# Mutating a nanobody against a LexA family protein, question by question

## The starting design

The target is a LexA family protein from Pseudomonadota; LexA proteins are best known for repressing bacterial DNA-damage response genes. The binder is a nanobody. All structures and binding outcomes here are calculated; none is a laboratory measurement.

Target sequence: MTYGLTARQHHCLSSIRDHVERTGVPPSYDELCVALDVASKATVHRLIKALEERGHITRLVHHARSIALVDQAASSVNERVVA

Starting binder sequence: QVQLVESGGGSVQAGGSLRLSCAASGNTSSINLFGWFRQAPGKEREGVAALFIPLGKTYYADSVKGRFTVSLDNAKNTVYLQMNSLKPEDTALYYCAARLRGTYGFLFEESAYNYWGQGTQVTVSA

Computed backbone of the complex, before any changes:
């Protein structure tokens, strides 16, 4: 069974991974708007929700940088439970 | 093609203010992101402030928040960096940079910017 990311969803995930790799922290929603050249935070919210539903990221409540990659500390826990 | 020309640099004492200007010319209607970067002697160039036109939002490095303000005069195609409460550690060569619509990359990544100015020197003495 294969569920694919759309090109836009894949680009969003890659941008999050690249940002974390370079800086050690996830990008904010505003930073993703800039990175993906989109004029709407609603678009980024939809992309993030799609990535979360597919298990690629989670969200940290009450954090300015709320996006977390599943394959970081929280990812290891999720992969043991989900996979 | 876009050309960027910075001006407004100079020497001031700590606590002083300067306003940098970056005049853009050429195909400026395609610009969607302006960035200000700086490079102190012996250090890597770092992002300082940015303006993302599609959202009308401004962004700042933590070291300059509350002291620096970026703004845009659309009629003159000129972006400004107002620098208040200057400190000796703000001494650097300041660069204006622009990214075209349809280009990807994060707001303080140098590789995200298509065009760069030559830089203007800011020197803050104790």
């Amino acid at each position: 069974m294969t569920y694919g990311l759309t090109a836009r969803q894949h680009h969003c995930l890659s941008s999050i991974r690249d940002h974390v790799e370079r800086t050690g922290v996830p990008p904010s929603y505003d930073e993703l708007c800039v990175a993906l050249d989109v004029a709407s935070k609603a678009t980024v919210h939809r992309l993030i929700k799609a990535l979360e539903e597919r298990g690629h990221i989670t969200r940290l409540v009450h954090h300015a940088r709320s996006i977390a990659l599943v394959d970081q500390a929280a990812s290891s826990v999720n992969e043991r439970v989900v996979a | 093609q876009v050309q960027l020309v910075e001006s407004g640099g100079g020497s001031v004492q700590a606590g002083g203010s300067l306003r940098l200007s970056c005049a853009a010319s050429g195909n400026t209607s395609s610009i969607n992101l302006f960035g200000w970067f700086r490079q102190a002697p012996g250090k890597e160039r770092e992002g300082v402030a940015a303006l993302f036109i599609p959202l009308g939002k401004t962004y700042y490095a933590d070291s300059v928040k509350g002291r620096f303000t970026v703004s845009l005069d659309n009629a003159k195609n000129t972006v400004y960096l107002q620098m208040n409460s200057l400190k000796p550690e703000d001494t650097a060569l300041y660069y204006c940079a622009a990214r075209l619509r349809g280009t990807y990359g994060f707001l303080f990544e140098e590789s995200a910017y298509n065009y760069w100015g030559q830089g203007t020197q800011v020197t803050v003495s104790a």

How does the starting design sit? In the model, it covers two helical stretches of the target and the loops beside them. The binder's CDR3 supplies much of the contact. Its F106 packs among the target's S15, H19, P27, E31 and A35, while G105 pairs backbone to backbone with A35. Two salt bridges flank this region: binder R99 with target D37, and binder E109 with target R22. From CDR2, F52, L55 and Y59 pack around target C33 and V34, and K57 pairs with D30. CDR1 adds L33 against V34 and N32 bonded to D37.

## Y104N with G105N

Tighter or looser predicted binding after Y104N and G105N, two neighboring CDR3 mutations?

Prediction: looser. The best design so far remains the starting one. There, Y104 packs on target H11, L36 and D37, and G105 makes its backbone bond to A35. The mutant has no reliable modelled pose, so its new contacts can't be read. Asparagine lacks tyrosine's aromatic ring, which may matter, but the two mutations share the result.

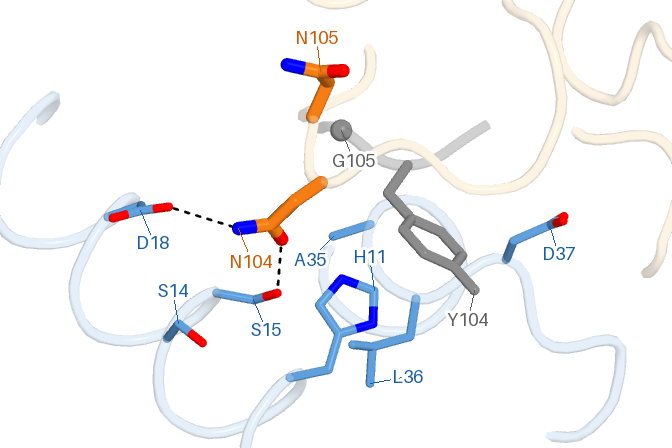
Close-up of Y104N and G105N, with old side chains gray, new ones orange, and target residues including H11, A35, L36 and D37 blue. Dashes in these pictures mark polar contacts in a single prediction; the text counts only contacts that most of the models share.

## F106W

Does F106W, in the middle of CDR3, make this binder stickier to the target?

Prediction: yes, stickier. W106 becomes part of the best design so far. F106 already packs on target S15, H19, P27, E31 and A35. W106 keeps all of these, adds L32, and gains a hydrogen bond to D18. Tryptophan's larger aromatic surface, with a polar group phenylalanine lacks, probably accounts for the gain.

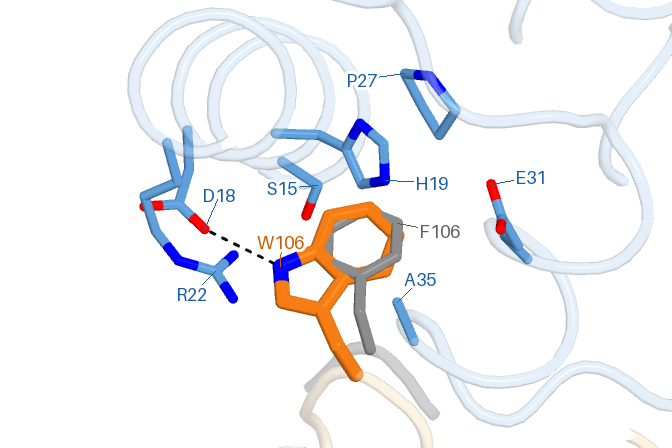
Close-up of F106W, with target residues including S15, D18, H19 and P27.

## L107P

True or false: compared with the best design so far, L107P in CDR3 changes predicted binding very little?

Prediction: true. The mutation is not carried forward. Both L107 and P107 pack on target V34, so one small hydrophobic contact seems to replace another. Elsewhere, binder Y59 gains a side-chain hydrogen bond to the backbone of D30 and packing on E31, yet these extras bring no clear predicted benefit here.

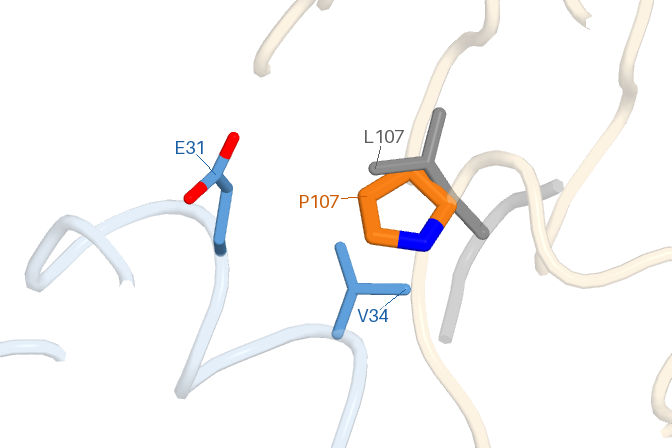
Close-up of L107P, with target residues E31 and V34.

## R101H

May I ask you to tell me whether the R101H mutant, changed in CDR3, is predicted to bind the target less or more avidly than the best design so far?

Prediction: about equally avidly. The best design so far keeps R101. The arginine only grazes target D37, and so does the histidine. With so little contact at stake, a small effect is unsurprising.

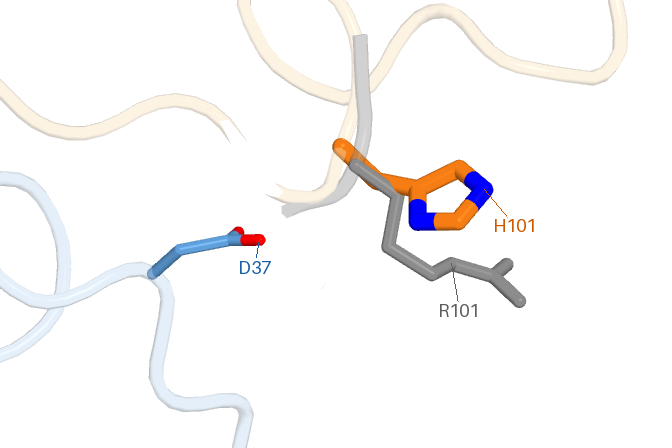
Close-up of R101H, with target residue D37.

## R99F

Tighter or looser predicted binding after R99F, near the start of CDR3?

Prediction: much looser. R99 stays. It forms a salt bridge with target D37, packs on V34, and bonds through its side chain to V34's backbone. The mutant yields no trustworthy pose, but phenylalanine carries no charge and cannot replace that salt bridge, which likely contributes to the large loss.

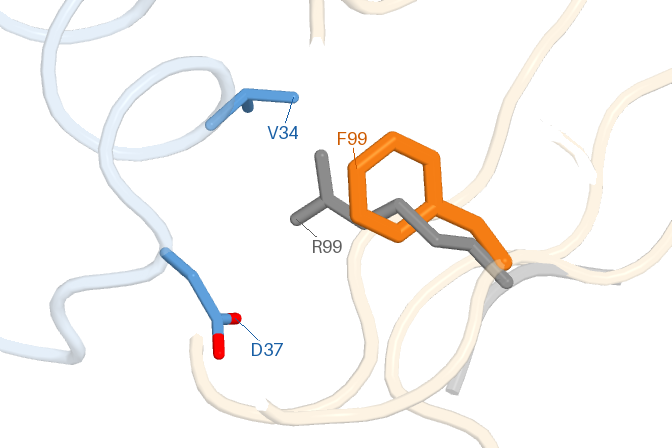
Close-up of R99F laid onto the earlier design's pose, with target residues V34 and D37.

## T103G

Does T103G, in CDR3, make this binder stickier to the target?

Prediction: yes, stickier. G103 joins W106 in the best design so far. T103 only grazes target D37; G103 lies lightly against A35, L36 and D37. Binder F52 gains packing on D37, but Y59 loses packing on D30, R99 on V34, and Y104 on D37. These contacts don't explain the gain. Glycine's flexibility may help the loop settle, though that is only an inference.

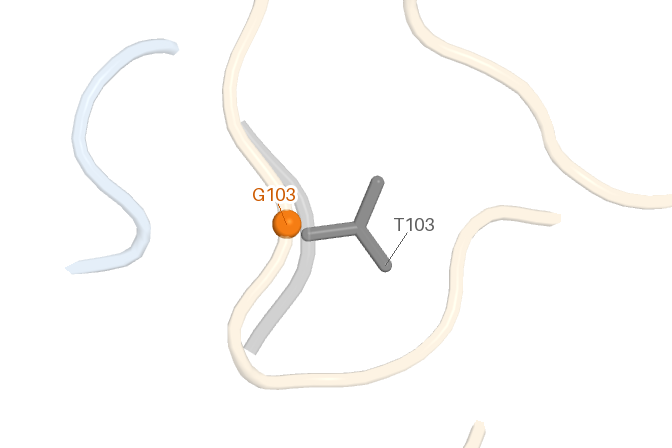
Close-up of T103G, with no target residue near enough to be drawn.

## W106F

True or false: compared with the best design so far, W106F in CDR3 changes predicted binding very little?

Prediction: false; binding deteriorates. W106 stays. F106 still packs on the same target residues, S15, H19, P27, E31, L32 and A35, but the hydrogen bond to D18 disappears. Losing that bond, along with some aromatic surface, is a plausible reason.

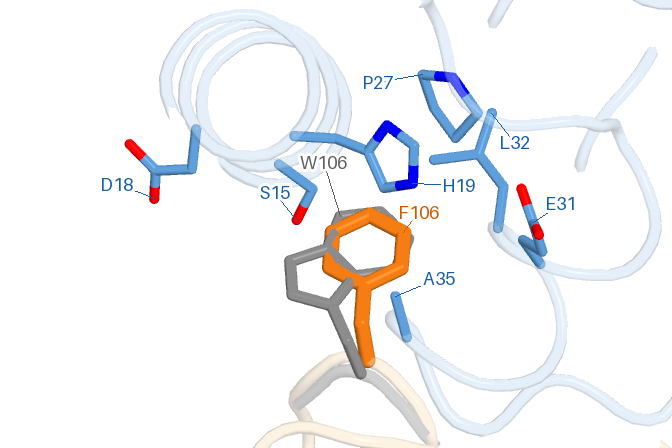
Close-up of W106F, with target residues including S15, D18, H19, P27 and L32.

## W106Q

May I ask you to tell me whether the W106Q mutant, changed at the same CDR3 position, is predicted to bind less or more avidly than the best design so far?

Prediction: far less avidly. W106 stays again. Its broad packing and its bond to target D18 give way to packing on H19 alone and a side-chain hydrogen bond to S15's backbone. Binder E109 also loses its salt bridge with R22. A polar, non-aromatic side chain probably fills this site poorly.

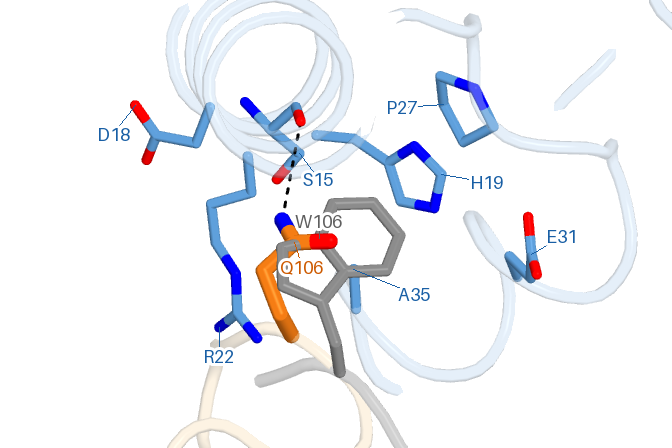
Close-up of W106Q, with target residues including S15, D18, H19 and R22.

## G56N

Tighter or looser predicted binding after G56N, in CDR2?

Prediction: looser. G56 stays. Neither the glycine nor the asparagine makes a steady contact with the target, so the contacts leave this result unexplained.

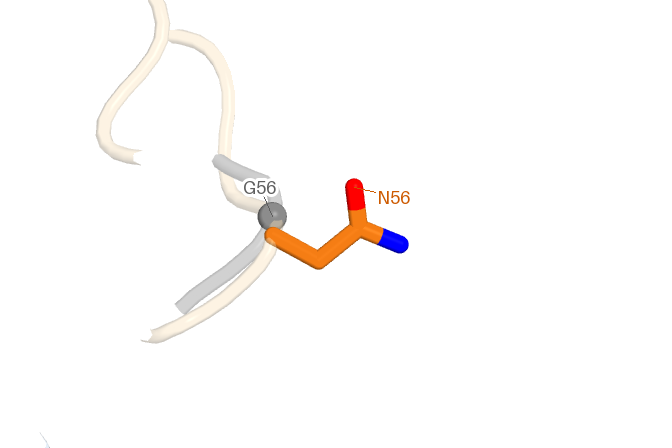
Close-up of G56N, with no target residue near enough to be drawn.

## P54V with G105S

Does combining P54V in CDR2 with G105S in CDR3 make this binder stickier to the target?

Prediction: no, far less sticky. Both original residues stay. P54 packs on target A39, and G105 pairs backbone to backbone with A35. The mutant's pose is too uncertain to show what replaces them. A side chain at 105 may crowd the close backbone pairing, but the pair of mutations cannot show which one does the harm.

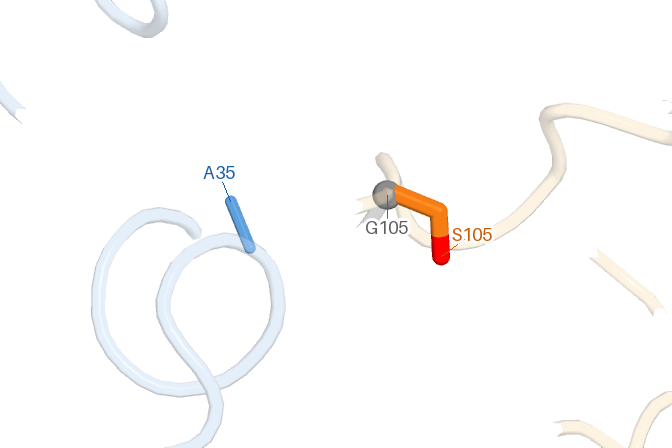
Close-up of G105S, with target residue A35.

## L33Y with Y59R

True or false: compared with the best design so far, L33Y in CDR1 plus Y59R in CDR2 changes predicted binding very little?

Prediction: false; binding deteriorates greatly. L33 and Y59 stay. Both pack on target V34, a hydrophobic residue. No dependable pose shows where Y33 and R59 go. Placing a charged arginine near V34 may be unfavorable, but the separate effects remain unknown.

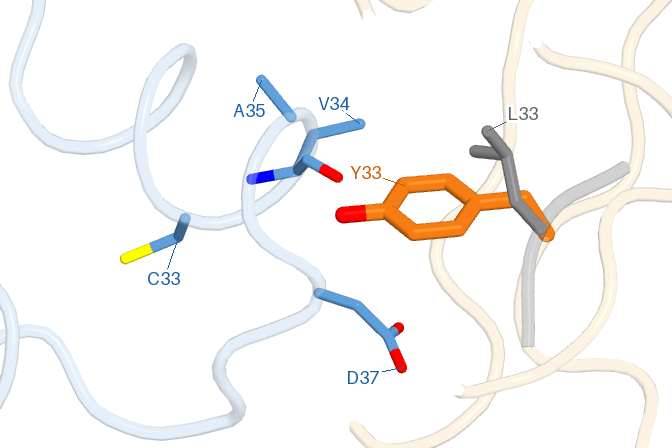
Close-up of L33Y laid onto the earlier design's pose, with target residues C33, V34, A35 and D37.

## L33A with F52P

May I ask you to tell me whether the mutant with L33A in CDR1 and F52P in CDR2 is predicted to bind less or more avidly than the best design so far?

Prediction: far less avidly. L33 and F52 stay. L33 packs on target V34, while F52 packs on C33, V34, D37 and V38. The mutant's placement is unreliable, but both replacements are smaller, so lost hydrophobic surface is a likely factor. The blame can't be divided between them.

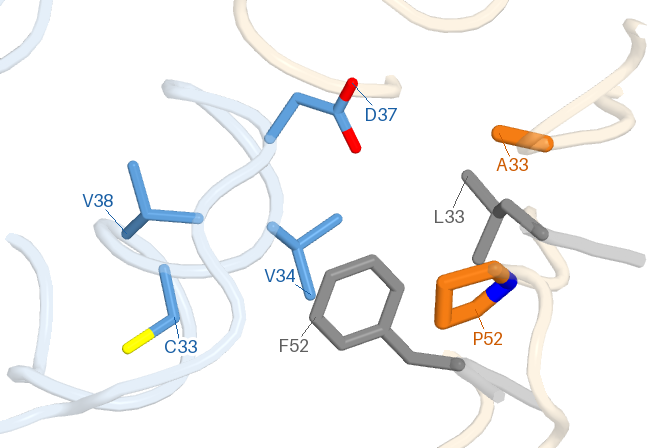
Close-up of F52P and L33A, with target residues C33, V34, D37 and V38.

## L107F

Tighter or looser predicted binding after L107F, in CDR3?

Prediction: looser. L107 stays. F107 keeps the packing on target V34 and adds E31, but its neighbor W106 pays for it: W106 gains R22 while losing S15, P27 and the hydrogen bond to D18. The bulkier ring probably disturbs the tryptophan beside it.

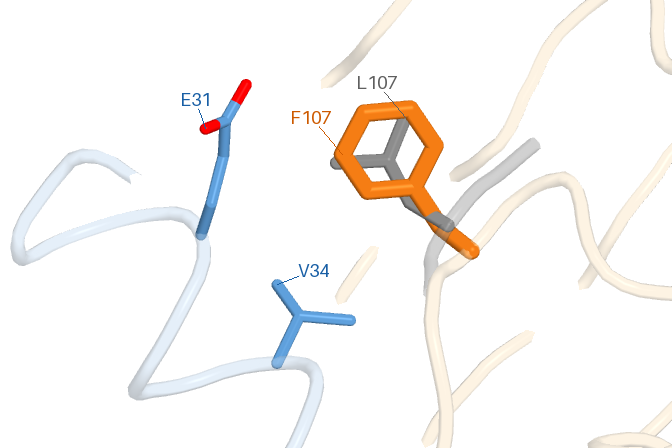
Close-up of L107F, with target residues E31 and V34.

## K57H with W106H

Does combining K57H in CDR2 with W106H in CDR3 make this binder stickier to the target?

Prediction: no, far less sticky. K57 and W106 stay. K57's salt bridge with target D30 becomes a hydrogen bond from H57. W106's wide packing shrinks to H19 and R22, with a hydrogen bond to R22. New contacts from Y59 to D30 and from Y104 to H11's backbone don't make up for this. The smaller ring at 106 probably covers too little surface, though both mutations share the result.

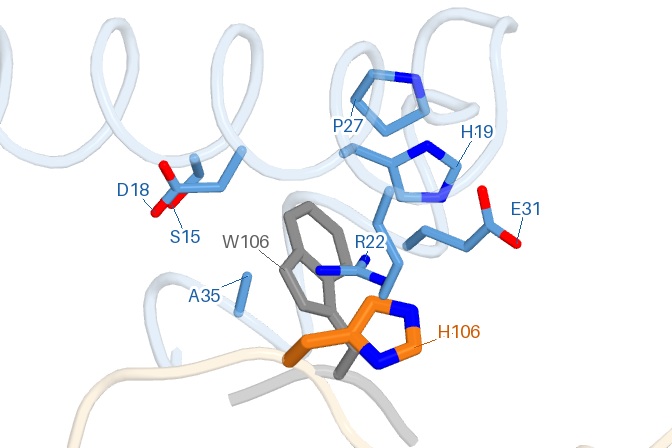
Close-up of W106H, with target residues including S15, D18, H19 and R22.

## E109R

True or false: compared with the best design so far, E109R, late in CDR3, changes predicted binding very little?

Prediction: false; binding deteriorates greatly. E109 stays. It forms a salt bridge with target R22. R109 pairs with D18 instead, but its positive charge now lies close to R22's. W106 also loses S15, P27 and its bond to D18. Reversing the charge likely trades attraction for repulsion at R22.

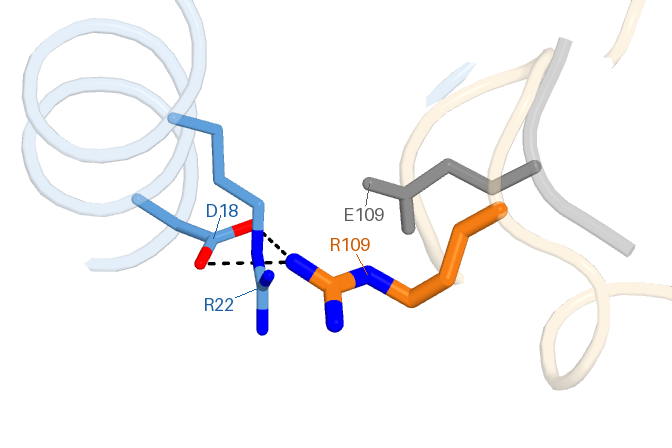
Close-up of E109R, with target residues D18 and R22.

## W106F with L107P

May I ask you to tell me whether the mutant combining W106F and L107P, adjacent in CDR3, is predicted to bind less or more avidly than the best design so far?

Prediction: more avidly. F106 and P107 are both carried forward. F106 keeps the tryptophan's packing but loses the bond to target D18, and P107 still packs on V34. Binder Y59 gains packing on D30 and E31 and a side-chain bond to D30's backbone, while K57 no longer sits close to the like-charged K41. Alone, W106F is predicted to weaken binding, and L107P, tested before T103G, to change little. The two may therefore depend on each other, perhaps because proline stiffens the loop.

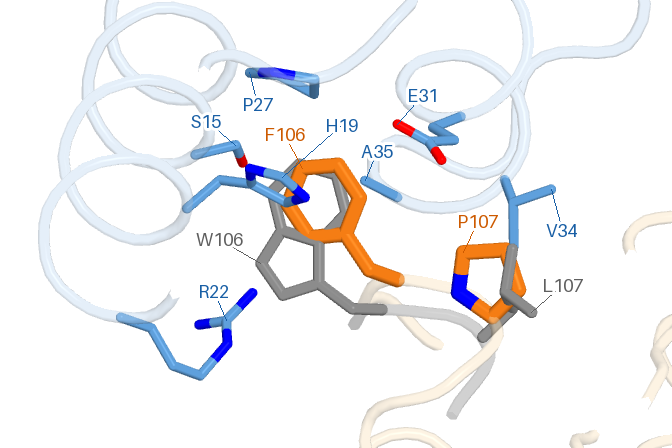
Close-up of W106F and L107P, with target residues including S15, H19, P27, E31 and V34.

## The overall best design

This last mutant is the overall best, predicted to bind far better than the start. Since position 106 is phenylalanine again, it differs from the start only by T103G and L107P. Confidence in its modelled interface is moderate.

Final binder sequence: QVQLVESGGGSVQAGGSLRLSCAASGNTSSINLFGWFRQAPGKEREGVAALFIPLGKTYYADSVKGRFTVSLDNAKNTVYLQMNSLKPEDTALYYCAARLRGGYGFPFEESAYNYWGQGTQVTVSA

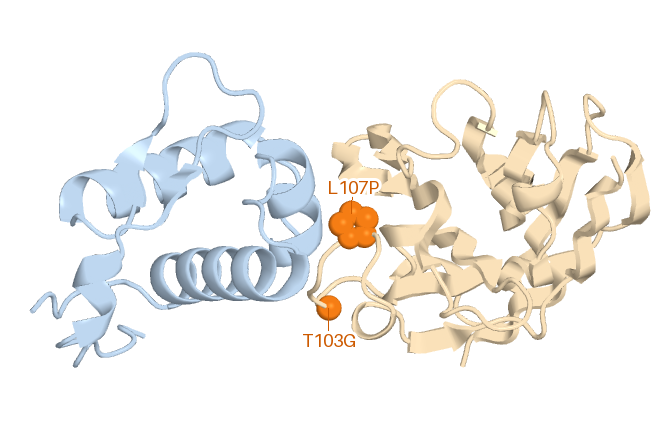
The whole final complex, with the target pale blue, the binder pale orange, and side chains that differ from the start shown as orange spheres.

## What does this target want from a binder?

At 106, the predictions favor a large aromatic that packs across S15, H19, P27, E31, L32 and A35. Tryptophan does better beside L107, while phenylalanine succeeds beside P107; glutamine fares badly, as does histidine when paired with K57H. At 107, they favor a compact hydrophobic residue against V34, not a bulky ring.

Charge matters at the edges. The predictions favor arginine at 99 facing D37 and an acidic residue at 109 facing R22. Lysine at 57 suits D30, though its replacement is tested only alongside another mutation.

Glycine is favored at 103 and 56, for reasons the contacts don't reveal. It also looks valuable at 105, where asparagine and serine appear only in losing pairs. L33, F52, P54, Y59 and Y104 seem worth keeping for their packing, with the same caution about paired tests. Position 101 looks tolerant, at least of histidine.

What should a designer avoid? Above all, reversing the charge opposite R22, dropping the charge opposite D37, or putting a small polar side chain where the large aromatic at 106 belongs.